Editing a minibinder against a methyltransferase

The target is methylated-DNA--[protein]-cysteine S-methyltransferase from Latescibacteria bacterium.

Target sequence: MRAECRFVLHTPFGRVEVLWEGERILEVKLGPFASGDGVRLEEDHGFPYAELFLGYFRGEGVDLTELPIADEGHTEFRRRVWRAARNIPYGNVTTYGQVARTIGAPKAARAVGAALARNPFPLVVPCHRVVGAGGKLIGFGAGLEWKEALLELETGKVAMIR

Starting binder, the first reference: SLVARFDLSGLPEPLTAEEFKALVLDVLGESAREKIEALKEEDLLSAPIFVVEINGHTVAFEEEGGRIVEIEIFDNSDDFYQ

Modelled complex:
Amino acid sequence: MRAECRFVLHTPFGRVEVLWEGERILEVKLGPFASGDGVRLEEDHGFPYAELFLGYFRGEGVDLTELPIADEGHTEFRRRVWRAARNIPYGNVTTYGQVARTIGAPKAARAVGAALARNPFPLVVPCHRVVGAGGKLIGFGAGLEWKEALLELETGKVAMIR
Amino acid sequence: SLVARFDLSGLPEPLTAEEFKALVLDVLGESAREKIEALKEEDLLSAPIFVVEINGHTVAFEEEGGRIVEIEIFDNSDDFYQ
Repeated sequence: MRAECRFVLHTPFGRVEVLWEGERILEVKLGPFASGDGVRLEEDHGFPYAELFLGYFRGEGVDLTELPIADEGHTEFRRRVWRAARNIPYGNVTTYGQVARTIGAPKAARAVGAALARNPFPLVVPCHRVVGAGGKLIGFGAGLEWKEALLELETGKVAMIR
Repeated sequence: SLVARFDLSGLPEPLTAEEFKALVLDVLGESAREKIEALKEEDLLSAPIFVVEINGHTVAFEEEGGRIVEIEIFDNSDDFYQ
């Protein structure tokens, strides 16, 4: 029997909701950016990866990029972009142009940016780790405050906003 | 910045080459007609994405299942994607 379930977590940066089914993540939603204290579960329903998400937001260096996602309803180009982003190590960044080169479409950096902006799986597909030339923060689906906060969490350094 | 996006994946029939070229022409204007008409459908369908620069814009065509499923048009006024 198919059952879509919700996992809901309050973080220092806002509310995070994960929709999941069985062992697969169907969607990750970052709520409006809001300062908060600590990490608190709101809703779990037996999410198999709950402890990994808790550890990530506690700054424990947890790698979410290997978690299974349900991405079969998206174009091959978007899946290639998201797969390349999943190879960026925790606490590291790369550029839109480098992602484009990695996927064999070196002229497609703007389209890479658009694909990352439409990422339905932030954190698991770590689009916050893709930045502009010189480390410039250009865009993020949930807004640049979230992108800055996630980079600061992973690196321990204040990210540059431009 | 993104100036236009056409989601073609939900159409019951694929657009013809004339039709999707007309969409691009409408955005870029008559001065781009010759360059748009020179695009070869076989090239656009040869990879998951095909990208061309026309008159200070970047046009990206996404292919899936032998058809164009999305067209994105960007103006090239920013340089942060290097």

All structures and effects here come from comparing computed models, not from measurement.

Trial 1. How does F6Y+E72R+Q82E affect binding? Binder strand residue E72 forms a salt bridge with target R118, loop residue Q82 grazes target T95 and G97, and strand residue F6 has no lasting contact.

Prediction: Binding suffers greatly, and the reference stays. The variant finds no reliable placement. Arginine facing target R118 may turn attraction into repulsion, though this edit is not tested alone.

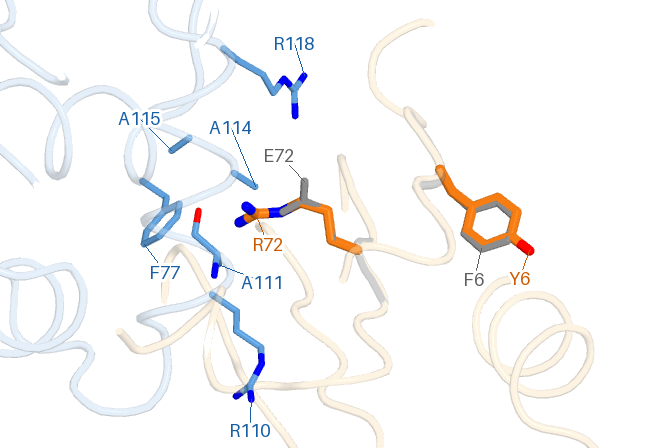
E72R and F6Y overlaid on the reference pose near target F77, A114 and R118, with old side chains gray, new ones orange and target residues blue. Each close-up shows one of several predicted models, with close polar atoms joined by dashes; the discussion ignores those that don't recur across predictions.

Trial 2. Which way does binding move if the reference acquires N76Q? Binder N76, in a loop, rests against target R110.

Prediction: Sharply downward, so the edit is dropped. No dependable complex emerges. Glutamine keeps the amide but adds a methylene, suggesting that length matters here.

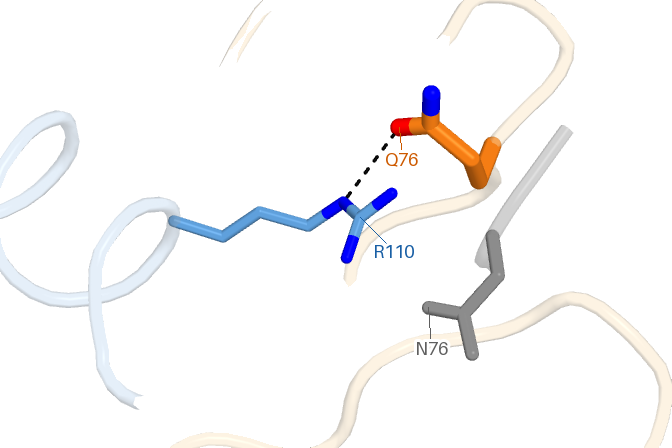
N76Q beside target R110.

Trial 3. What does P48H+F80L+Y81K do to binding strength? In the binder's loops, P48 touches target E76, F77 and R80, F80 touches target I138, and Y81 touches target Y96, A109 and R110.

Prediction: It probably weakens binding severely and is discarded. The binder's placement becomes uncertain. Losing two aromatic rings, bringing lysine near target R110 or replacing the compact proline could each contribute.

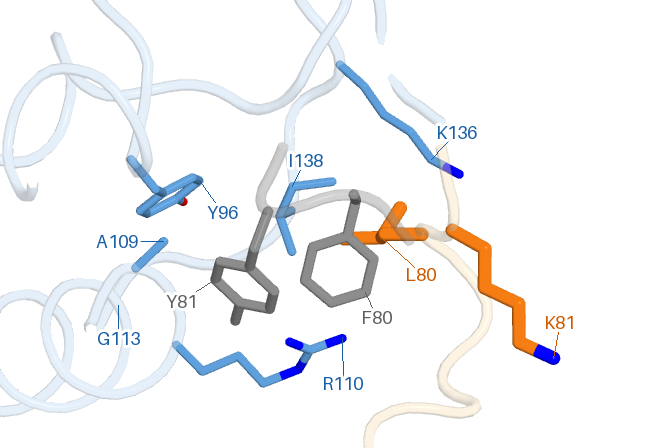
Y81K and F80L overlaid on the reference pose near target Y96, R110 and I138.

Trial 4. How does T58S+E64N+E72K rate as a modification? On the binder's strands, T58 brushes target R110, E64 hydrogen-bonds to the backbone of target E76, and E72 pairs with target R118.

Prediction: Very harmful, most likely, and the reference stands. No convincing binding mode appears. A positive charge facing target R118 is again a suspect, but the other edits cloud the cause.

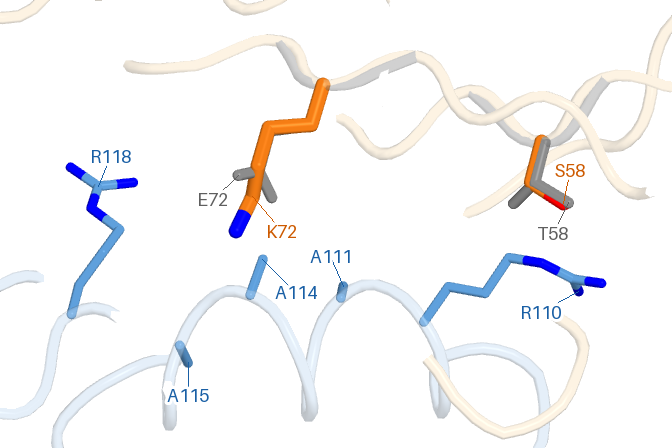
E72K and T58S overlaid on the reference pose near target R110, A114 and R118.

Trial 5. Does E64N alone make a weaker or stronger partner? It replaces the binder glutamate that hydrogen-bonds to the backbone of target E76.

Prediction: Stronger, it appears, and this becomes the reference. Binder N64 and E62 now nestle against target T75, while binder R5 and F74 lose their packing with target R118 and A114, respectively. A shorter, neutral side chain may sit better near the acidic target E76. This also points to the other edits as the trouble in trial 4.

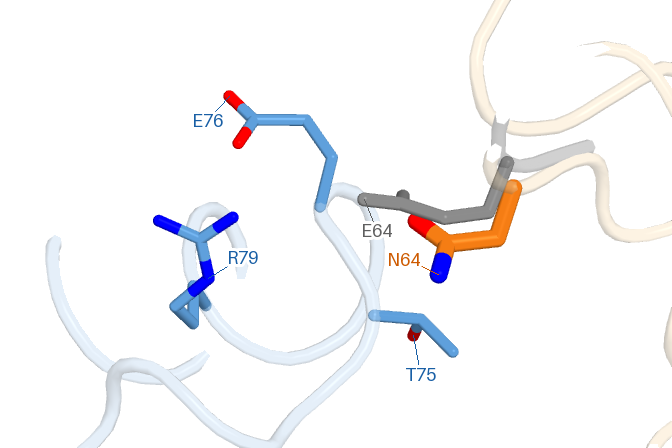
E64N with target T75, E76 and R79.

Trial 6. What effect does N64S+F74Q+Q82Y have? Binder N64 touches target T75, strand residue F74 lies against target R110 and A111, and Q82 has no persistent contact in this reference.

Prediction: Strongly unfavourable, so none of the edits is kept. The model cannot place the variant with confidence. Trading the ring of binder F74 for a polar amide plausibly costs packing, although its share is unknown.

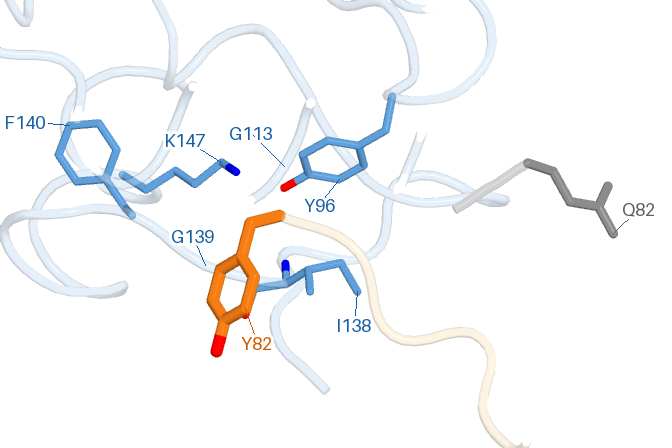
Q82Y overlaid on the reference pose near target Y96, I138 and F140.

Trial 7. Where does binding go with F50L? Binder F50 sits on a strand and has no regular contact with the target.

Prediction: Downward, most likely, and the reference is retained. Leucine makes no regular contact either, but binder R5 now lies near the similarly charged target R78. The smaller side chain may shift the binder's sheet, an indirect effect the contacts cannot establish.

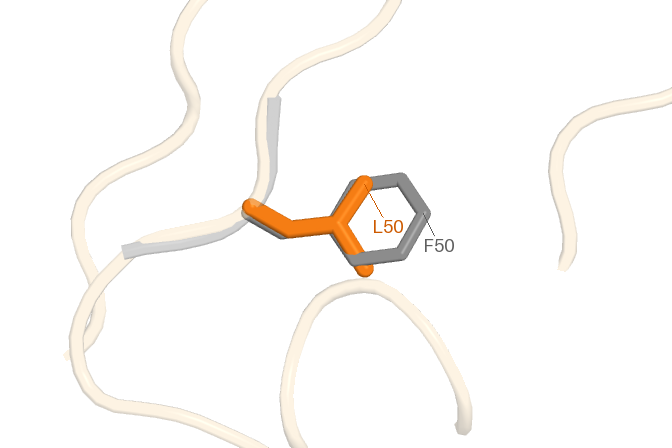
F50L, with no target residue near enough to draw.

Trial 8. What should V69L+F74M+Q82A do to binding strength? Binder strand residue V69 skims target T75, F74 meets target R110 and A111, and Q82 lacks a stable partner.

Prediction: Probably weaken it greatly, so the reference is unchanged. No trustworthy complex results. Both variants lacking binder F74 fare badly, hinting that its flat ring matters, but both carry other edits.

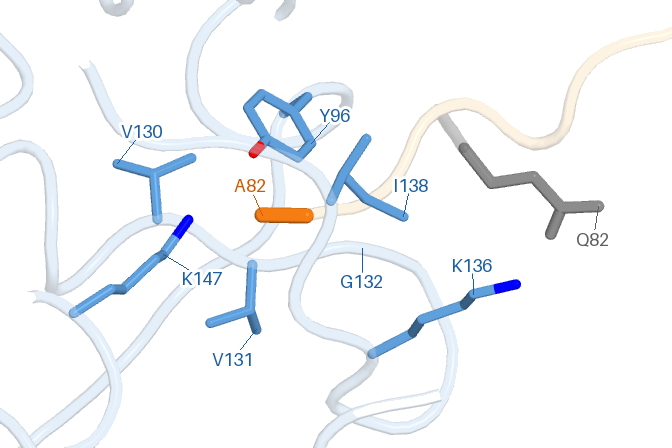
Q82A overlaid on the reference pose near target Y96, K136 and I138.

Trial 9. Is E72M beneficial or harmful? It removes the binder's salt bridge from E72 to target R118.

Prediction: Beneficial, most likely, and it joins E64N in the reference. Methionine settles against target A111 and A114. These small nonpolar helix residues probably reward hydrophobic cover, while binder E70 remains available to pair with target R118.

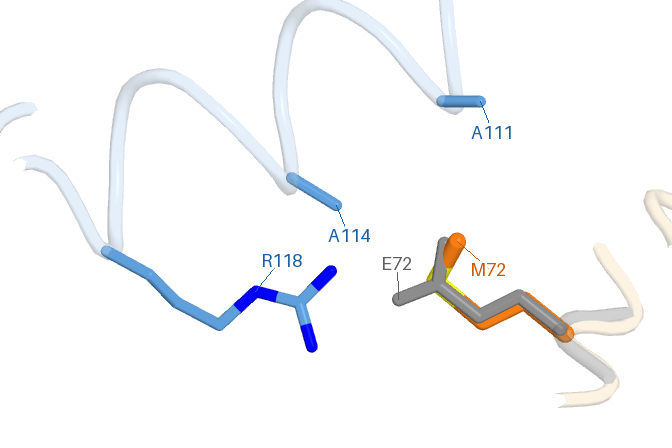
E72M with target A111, A114 and R118.

Trial 10. What does M72I mean for target engagement? Binder M72 covers target A111 and A114.

Prediction: Probably weaker engagement, so methionine stays. Isoleucine only grazes target A114 and R118. Hydrophobicity alone seems insufficient, since the shorter, branched side chain may lack the reach to cover both alanines.

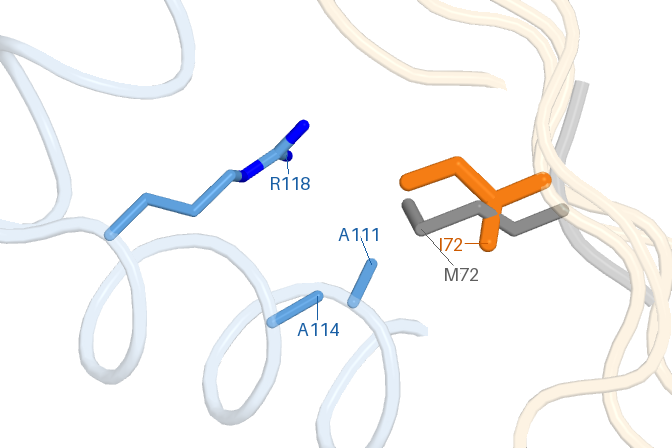
M72I with target A111, A114 and R118.

Trial 11. Is the G10S variant a weaker or stronger partner? Binder G10 lies in a loop without sustained target contact.

Prediction: Apparently neither, and the reference keeps glycine. Serine gains no sustained contact, which probably explains the indifference.

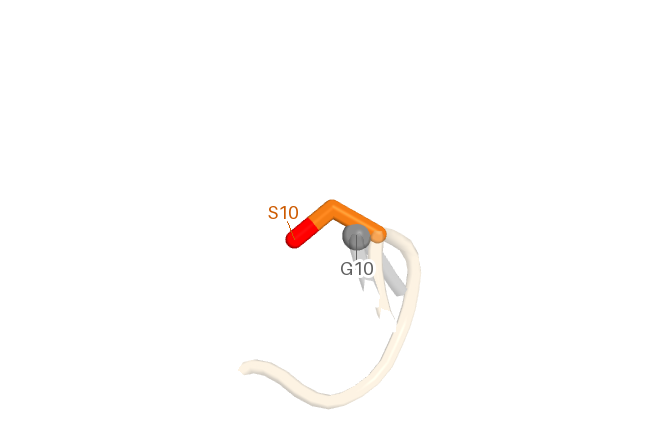
G10S, with no target residue near enough to draw.

Trial 12. How does Q82E alone affect binding? Q82, the binder's last residue, now lightly touches target T95, G97 and R101.

Prediction: Binding is essentially unaltered, and the edit is not kept. Glutamate leans on target A133 instead, perhaps exchanging one marginal contact for another.

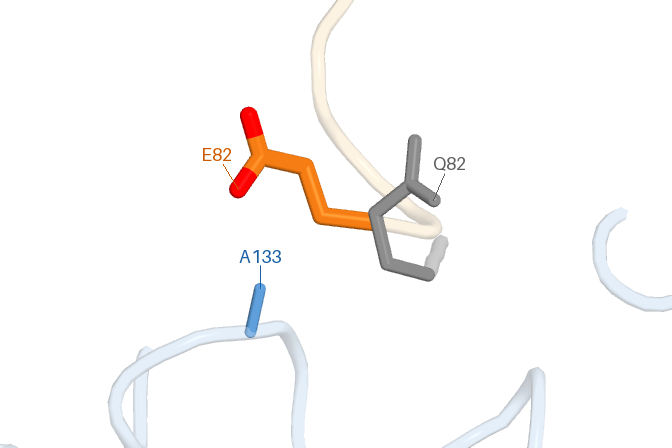
Q82E beside target A133.

Trial 13. Which way does F20Q+F80Y+Q82E move binding? Binder F80 touches target K136 and I138 and shares a backbone hydrogen bond with target A133. Binder Q82 brushes target T95, G97 and R101, while helix residue F20 has no lasting contact.

Prediction: Upward, most likely, and all three edits enter the reference. Binder Y80 retains only the contact with target I138, and neither Q20 nor E82 engages the target consistently. The contacts do not explain the gain. Q82E is neutral alone, suggesting a role for the other edits or the combination.

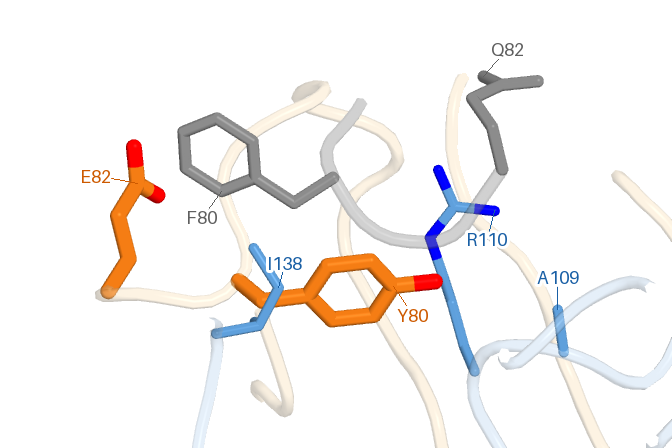
F80Y and Q82E near target A109, R110 and I138, with the earlier binder overlaid on the new pose.

Trial 14. What, if anything, does P48M do to binding strength? Binder P48 sits against target E76, F77 and R80.

Prediction: Probably nothing, so proline stays. Methionine keeps those contacts and also reaches target I103. The added packing may be offset by lost loop rigidity.

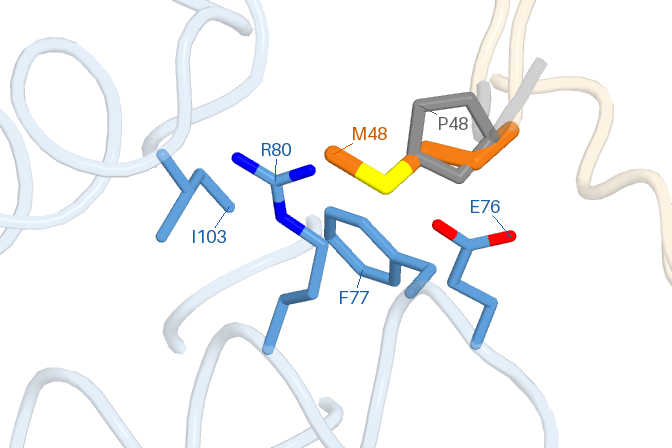
P48M with target E76, F77, R80 and I103.

Trial 15. How does E70Q rate as a modification? Binder strand residue E70 forms salt bridges with target R78 and R118.

Prediction: Harmful, most likely, and glutamate is retained. Glutamine manages only a hydrogen bond to target R118. Because the side chains are similar in size, the lost negative charge is the likely cause.

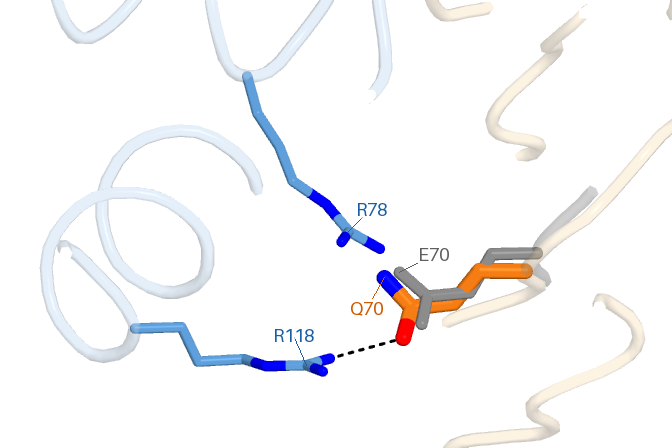
E70Q with target R78 and R118.

The best design carries F20Q+E64N+E72M+F80Y+Q82E. It has a confidently modelled interface and is predicted to bind far better than the start.

Final sequence: SLVARFDLSGLPEPLTAEEQKALVLDVLGESAREKIEALKEEDLLSAPIFVVEINGHTVAFEENGGRIVEIMIFDNSDDYYE

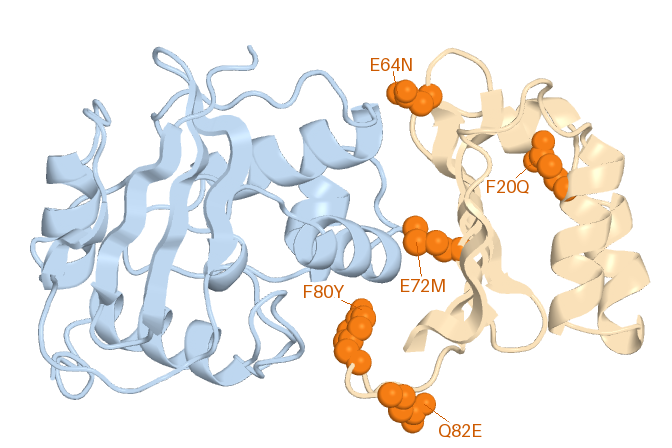
The final complex, with the target pale blue, the binder pale orange and side chains that differ from the start as orange spheres.

What does this target want from a binder? The predictions favour a negative charge at binder position 70, between target R78 and R118, and a long, flexible hydrophobic side chain at 72, over target A111 and A114. They prefer asparagine to glutamate at binder position 64, beside target T75. In the final model, binder E62 bonds with target T75 and R78, P48 and I49 meet target F77, and V51 meets target K107 and A108. Methionine appears equally acceptable at binder position 48.

Near target R110, the predictions favour keeping binder N76. Less certainly, because the evidence comes from combined edits, they favour aromatic rings at binder position 74, also by target R110, and at 80 and 81, by target I138. They disfavour neutralising binder E70, lengthening N76, isoleucine at 72 and probably any positive charge there. They also caution against trimming binder F50, even though it makes no regular contact with the target.